Minibinder design against a DUF1579 domain-containing protein

The binder covers a surface of beta strands and neighbouring loops on a DUF1579 domain-containing protein from Alphaproteobacteria. Exposed hydrophobic side chains line the strands, with polar and charged groups around them.

Target sequence: MTETVWGTPNAQPVISGNLVAERRLVGNLLEESLRAASGGAVLRRDFLTFNRIEGRWEYMSFDTRAAVGMMTAQSLGREKNGTIALVFQPFALPGEGAGQGQMLRMRQEIVRIGPDHIVKDQYFTLADGLGGEWLAHRYDAVRRP

Starting binder, 77 residues: SDEERILELAQELLLIMFAAAQATDAKMLEAFAKQFEKALDRFEKLFSKKDPKKSKRYKSIFRSAFNNAKKRWYRNQ

The two are predicted to dock like this:
């Protein structure tokens, strides 16, 4: 898995190939565990399911590296053009000392490029209303043979 | 305005710290550290025009916050 991170809207991207995702289907629930390729503890767990009663996707993410808690998201409906579009609850940036509780909004697009190739794009918006949206994280996953 | 620019640079410093906390490896962390120092130098330079004493104080506070986040990152590896 390749991770690309734009820390700020106009920053040069920082790229890492050191992530491995493990996916497991439990009934209608897709679980994903994210680890460093070097091994060790789970960095993030993601859960995705289609709610057939409400006709939309539901998502939950927990990242052990970020003090933002359990993040939840929903889509408006079914995937369109092979894309699941998710909108997350807003979250606060963690701070230390002089840190501030700046609020962010996030949306995520999960795109199936092919049977063995998925891209997750995460777009951030500063919730102060002054900035535009930017692509902050890209996760490009190709299944290992 | 300079005031708006200073606030934007402060927001960038916070965003870079958030990205660094989620770094996957030390190479990513150090790349964000370089981005942080560049943004911090720009913040200090602009703020110094308005208030040199506050500029120096905030630079120290932001640098200390980043160094603490970096220490936590290494401790958790």
């Amino acid at each position: 898995m390749t991770e690309t991170v734009w820390g700020t809207p106009n920053a040069q991207p920082v790229i890492s190939g050191n992530l491995v995702a493990e996916r497991r289907l439990v009934g209608n629930l897709l679980e994903e565990s994210l680890r460093a390729a070097s091994g060790g503890a789970v960095l993030r767990r993601d859960f995705l399911t289609f709610n057939r009663i409400e006709g939309r996707w539901e998502y939950m993410s927990f990242d052990t590296r970020a003090a933002v808690g359990m993040m939840t998201a929903q889509s408006l409906g079914r995937e369109k053009n092979g894309t699941i579009a998710l909108v997350f609850q807003p979250f606060a940036l963690p701070g230390e000392g002089a840190g501030q509780g700046q609020m962010l909004r996030m949306r995520q697009e999960i795109v199936r490029i092919g049977p063995d190739h998925i891209v997750k794009d995460q777009y951030f918006t500063l919730a102060d209303g002054l900035g535009g949206e930017w692509l902050a994280h890209r996760y490009d996953a190709v299944r290992r043979p | 305005s300079d005031e708006e620019r200073i606030l934007e640079l402060a927001q960038e410093l916070l965003l870079i710290m958030f990205a660094a906390a989620q770094a996957t490896d030390a190479k990513m962390l150090e790349a964000f550290a370089k981005q942080f120092e560049k943004a911090l130098d720009r913040f200090e330079k602009l703020f110094s025009k308005k208030d040199p004493k506050k500029s120096k104080r905030y630079k120290s506070i932001f640098r200390s916050a980043f160094n603490n986040a970096k220490k936590r990152w290494y401790r958790n590896q």

At the outset, the binder's first helix lies across target T8, L93, L104, F124 and W134. The following loop meets target E3, S16 and N18, the second helix covers target V5 and V14, and the third reaches target E96 and A98. All structures and effects described here come from computation and interface scoring, with no experimental measurement. Each round modifies the current lead, initially the starting binder, and is compared with it.

Round 1. With E12->A, L14->K and A23->H, the modelled interaction gets much weaker. The variant cannot be placed reliably on the target. In the lead, binder E12 rests against target T8, while L14 grazes target L93 and A23 grazes target R65. A charge beside the hydrophobic L93 may be costly, but the replacements cannot be judged separately.

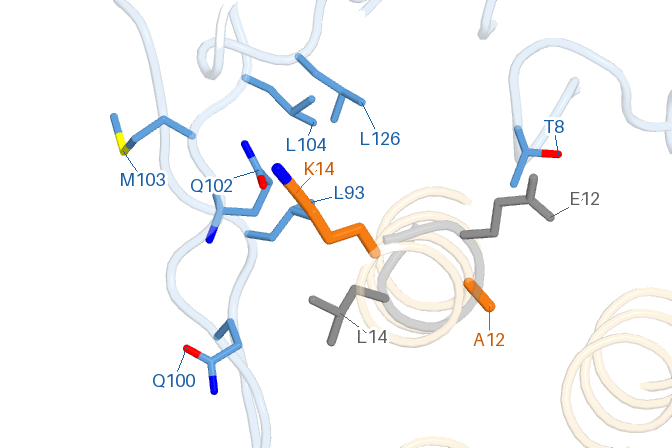
Binder L14->K and E12->A, overlaid on the earlier pose near target T8, L93 and Q100, with old side chains gray, new ones orange and target residues blue. The close-ups each come from a single predicted structure, whose polar contacts are dashed; the discussion ignores those that don't recur across predictions.

Round 2. The pair D25->N and R72->L is inferior by the score. Binder D25 hydrogen-bonds to target S16 and N18, whereas asparagine keeps only the bond to S16. Leucine at 72 gives up the salt bridge to target E96, and binder M28 also leaves target V5. Either polar loss could contribute.

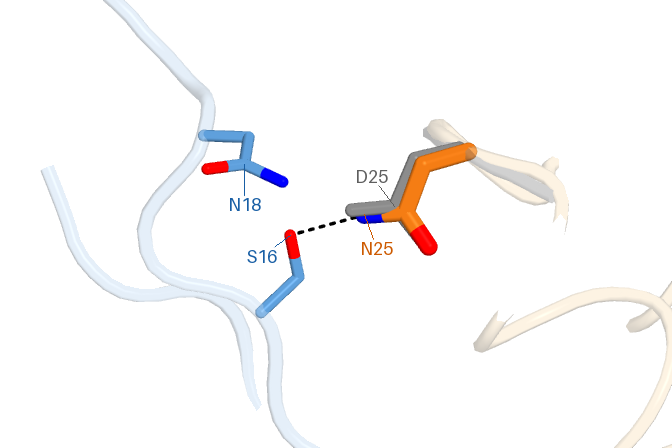
Binder D25->N beside target S16 and N18.

Round 3. L15->F with R72->K makes the modelled interaction far weaker. No dependable pose emerges. Binder L15 normally sits among target T8, L104, L126 and W134, where a rigid ring may fit poorly. Lysine preserves the charge that R72 offers target E96, so the phenylalanine is the likelier cause, although it is not tested alone.

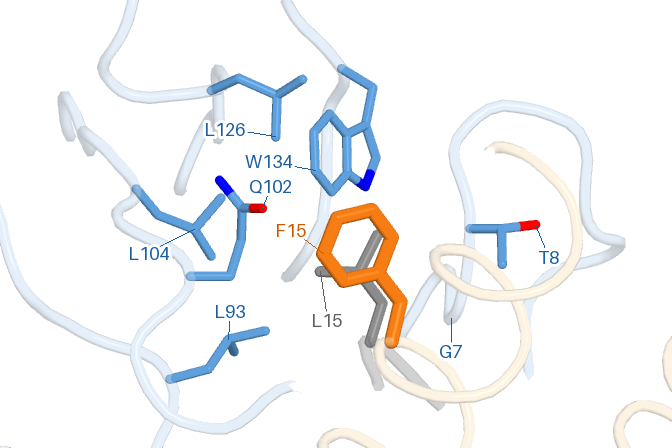
Binder L15->F among target T8, L104, L126 and W134.

Round 4. A21->K and Q22->M give a design that is superior by the score. Near the end of the first helix, binder A21 only brushes target R65, but lysine reaches target E96 and forms a salt bridge. M22 keeps the backbone hydrogen bond to R65 and lays its flexible side chain against target D63 and R65, where glutamine lay against A66. Binder M17 gains contact with E96 and L14 with target G101, while F18 loses target V68, F91 and P94. The new charge pair and packing plausibly outweigh those losses. Both replacements carry forward into the current lead.

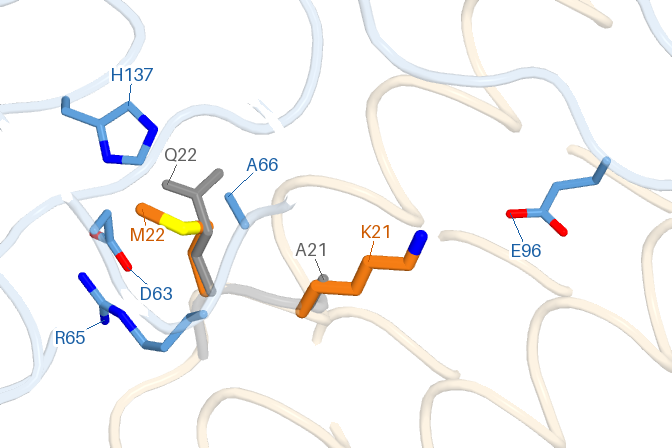
Binder Q22->M and A21->K with target D63, R65, A66 and E96.

Round 5. After L15->I, T24->R and D25->S, the modelled interaction is weaker. The binder shifts, and I15 holds on to target W134 but loses T8 and L104. In the loop, binder T24 had hydrogen-bonded to target E3, S16 and, through the backbone, N18. Arginine instead forms salt bridges with target E3 and D63 and a hydrogen bond to Y139, but approaches the like charges of R44 and R65. Binder S25 makes no lasting contact. The new salt bridges apparently cannot repay the disruption.

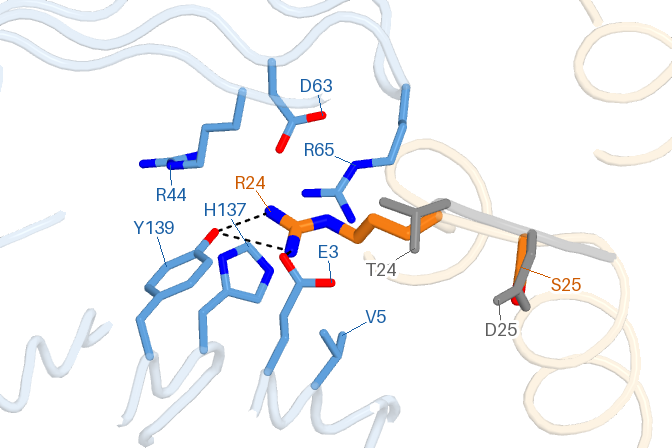
Binder T24->R and D25->S near target E3, R44, D63 and R65, with the old binder overlaid on the new pose.

Round 6. A variant carrying L14->F and D25->E is inferior by the score. Binder L14 lies against target G101, whereas the larger ring merely skims L93 and Q100. E25 preserves the aspartate's contacts with target S16 and N18. Elsewhere, binder M17 loses target E96 as R72 pairs with it. These mixed changes do not clearly explain the decline.

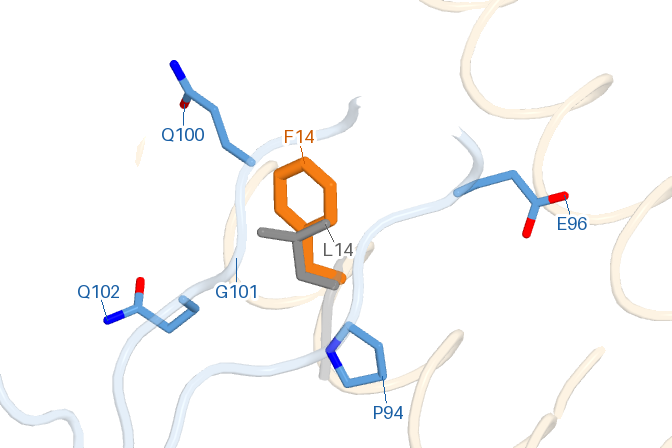
Binder L14->F near target Q100, G101 and Q102.

Round 7. L15->M and A31->P weaken the modelled interaction greatly. Methionine retains target L104 and W134 and exchanges T8 for F124, while proline touches target V14 just as alanine did. Such modest differences hardly account for the drop. Proline lacks the backbone NH needed within a helix, so strain in the binder's second helix is a possible cause.

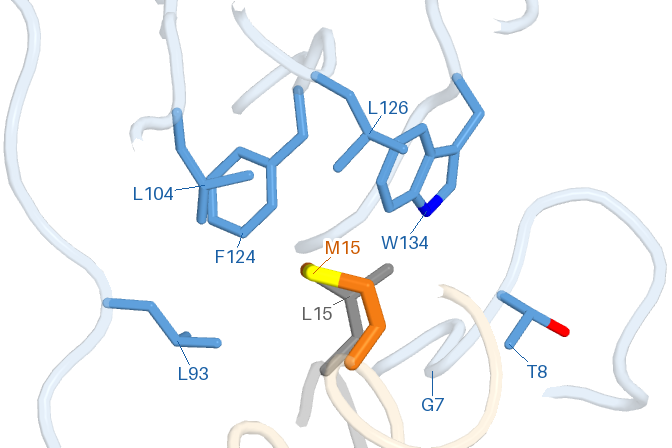
Binder L15->M among target T8, L104, F124 and W134.

Round 8. Combining E12->K, D25->N and Y58->A is inferior by the score. Binder K12 still leans on target T8 despite the reversed charge. N25 keeps the bond to target S16 but leaves N18, which also loses its backbone hydrogen bond with binder T24. On the third helix, alanine no longer reaches target A98 as tyrosine did. A looser hold at both places may explain the result.

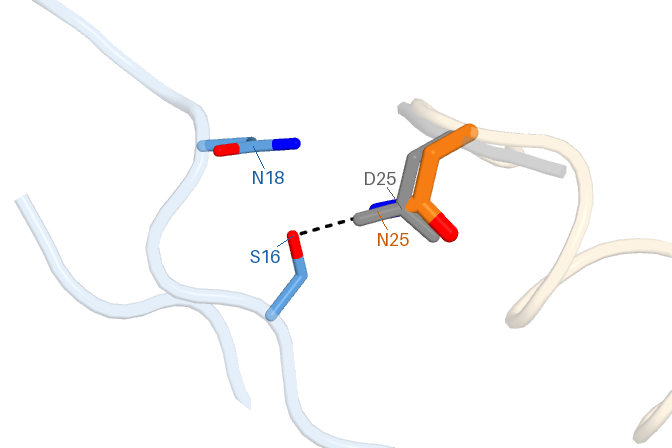
Binder D25->N with target S16 and N18.

Round 9. The modelled interaction gets much weaker with D25->L and I61->S. The prediction settles on no trustworthy arrangement. Leucine cannot supply the side-chain hydrogen bond that binder D25 makes to target S16. Binder I61 only skirts target E96, G97 and A98, but replacing it with a small polar residue could also loosen the binder's own helical packing.

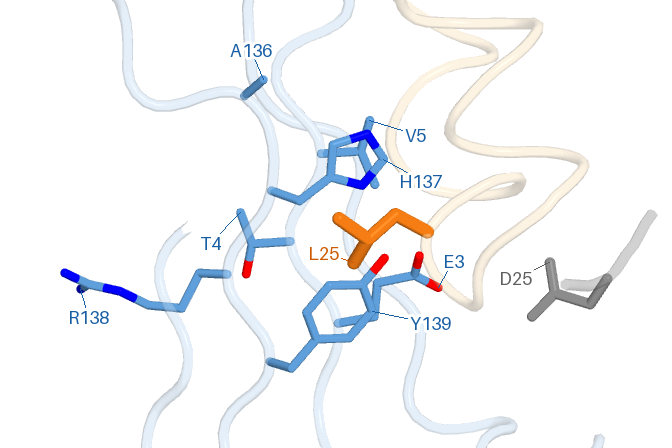
Binder D25->L, overlaid on the earlier pose, with target E3, V5, H137 and Y139.

Round 10. I16->F together with D25->E proves inferior by the score. The ring extends binder position 16 from target T8 to G7 and A11. However, E25 keeps only target S16, and binder Q11 loses its hydrogen bond to target Q102. Wider coverage does not yield a net gain here. Glutamate at 25 is shared with round 6, making its extra length a suspect.

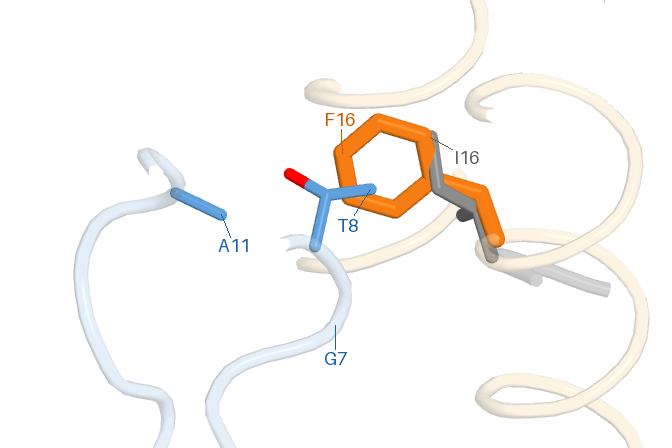
Binder I16->F against target G7, T8 and A11.

Round 11. Q11->M, E12->R and L15->K leave the design far inferior by the score. Its position on the target becomes uncertain. Methionine cannot reproduce the hydrogen bonds from binder Q11 to target Q102 and D128. Lysine at 15 would bring a charge against target L104 and W134, probably an expensive place to shed water. The part played by arginine, next to target T8, is unknown.

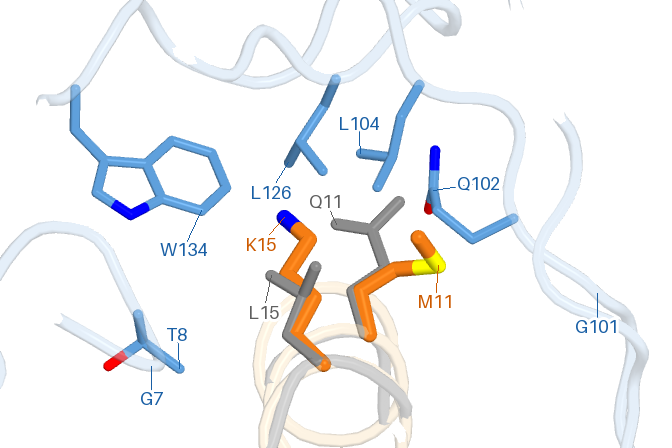
Binder L15->K and Q11->M, overlaid on the earlier pose near target Q102, L104, L126 and W134.

Round 12. With M22->Q, T24->S and A65->E, the modelled interaction is essentially unchanged. Binder Q22 returns to target A66 and keeps the backbone bond to R65. Serine reproduces threonine's contacts with target E3, S16, N18 and L19, suggesting that the hydroxyl matters more than the methyl group. Binder E65 touches target E96 as alanine did. Methionine at 22 thus seems dispensable, unless the other replacements compensate. The current lead stays.

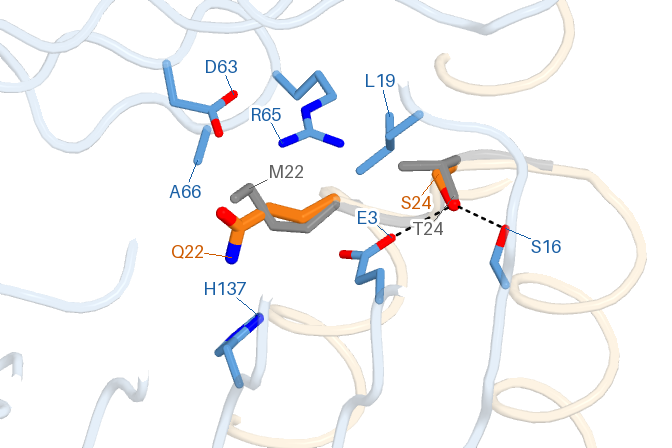
Binder T24->S and M22->Q with target E3, S16, L19, D63 and R65.

Round 13. Introducing I16->D, M17->A and Y58->V makes the modelled interaction much weaker. No convincing complex is predicted. In the lead, these binder positions rest on target T8, E96 and A98, respectively. Aspartate puts a charge at a packing contact and the other two side chains shrink, so several supports may be lost together.

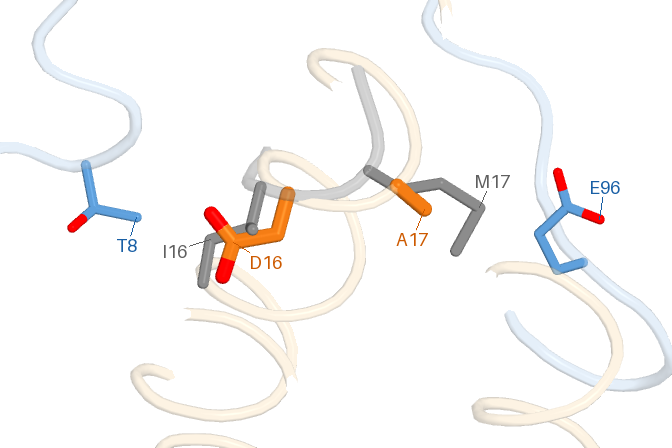
Binder I16->D and M17->A, overlaid on the earlier pose beside target T8 and E96.

Round 14. The set E12->S, L15->F and Y58->E is far inferior by the score. Binder S12 keeps target T8, and E58 gains a hydrogen bond to the backbone of target A98. F15, however, abandons target T8, L104 and W134 for V5, G7, F124 and A136, while binder I16 and M17 lose their contacts with T8 and E96. Together with round 3, this suggests that the ring does not fit the leucine's site.

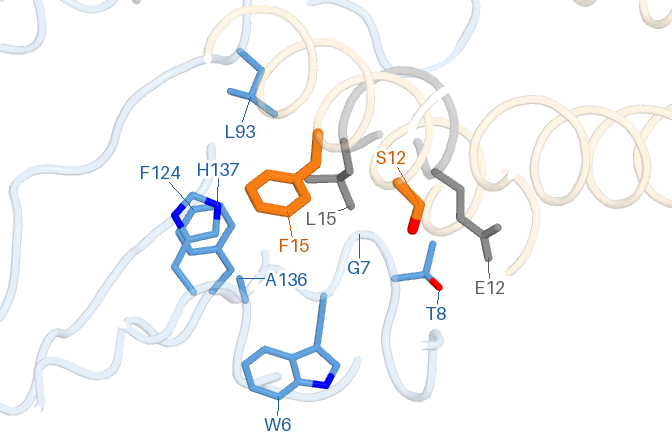
Binder L15->F and E12->S near target G7, T8, F124 and A136.

Round 15. M22->P and F32->Q sharply weaken the modelled interaction. The variant has no well-defined placement. Proline may distort the end of the first helix, where the binder backbone bonds to target R65. Glutamine at 32 removes the aromatic cover over target V5 and V14. Either could be responsible.

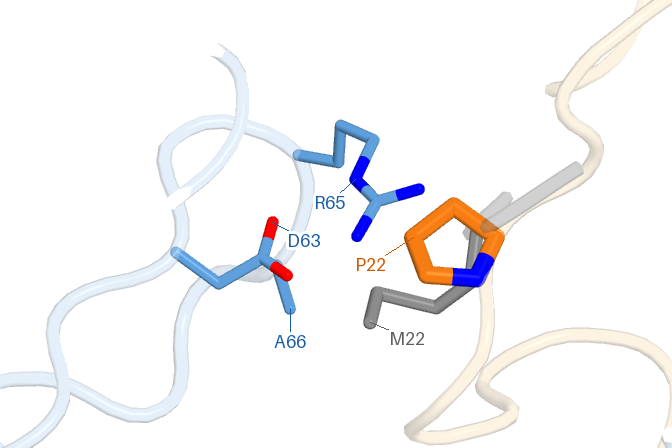
Binder M22->P, overlaid on the earlier pose with target D63, R65 and A66.

Round 16. With I16->L, T24->S and N68->R, the modelled interaction gets stronger. Binder L16 keeps target T8 and adds G7, and S24 preserves the loop's hydrogen bonds. Binder N68 had no stable partner, but arginine reaches from the third helix to form a salt bridge with target E96. Since serine also appears in the neutral round 12, leucine and arginine are the likelier contributors, though neither is isolated. All three replacements are kept.

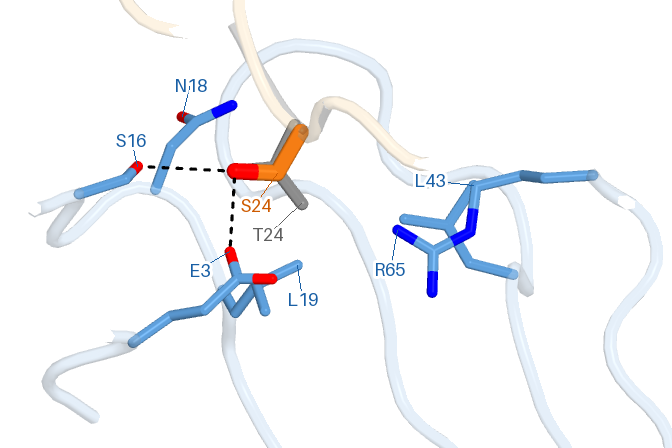
Binder T24->S among target E3, S16, N18 and L19.

The round 16 design is the best overall. It carries I16->L, A21->K, Q22->M, T24->S and N68->R, has a confidently predicted interface, and is far superior to the start by the score.

Final binder: SDEERILELAQELLLLMFAAKMASDAKMLEAFAKQFEKALDRFEKLFSKKDPKKSKRYKSIFRSAFNRAKKRWYRNQ

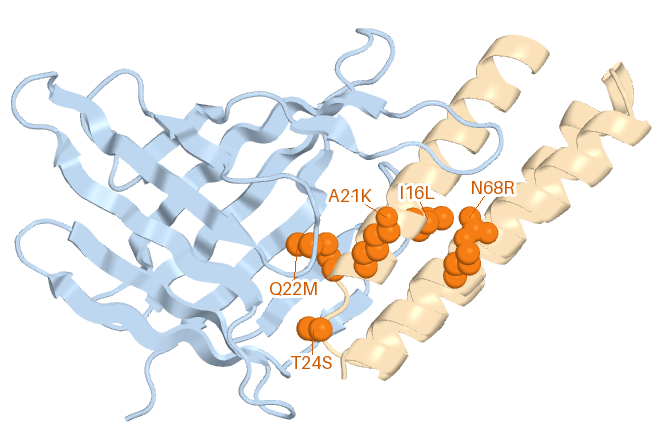
The whole final complex, with the target pale blue, the binder pale orange and side chains that differ from the start as orange spheres.

The predictions favor a close-fitting hydrophobic centre, although every round combines replacements and individual preferences remain inferences. Binder L15 suits target T8, L104, L126 and W134, and every variant that replaces it is inferior by the score. Beside it, binder F18 covers target A66, L93 and F124, and L16 covers G7 and T8. On the second helix, M28, A31 and F32 provide nonpolar cover for the patch around target V5 and V14.

Around that centre, the predictions favor specific polar partners. Binder Q11 bonds to target Q102 and D128, and Q35 to the backbone of target Q12. The binder loop does best with serine or threonine at 24 and aspartate at 25, facing target E3, S16 and N18. Position 22 accepts methionine or glutamine, with its backbone bonded to target R65. Both improvements bring a positive side chain to target E96, though the final model shows the salt bridge from binder R68 and no longer from K21. The changes to avoid, by these predictions, are charge or a ring at 15, aspartate at 16, arginine at 24, any of the tested substitutes for D25, proline in the contacting helices, and trimming M17 or Y58 where they meet target E96 and A98.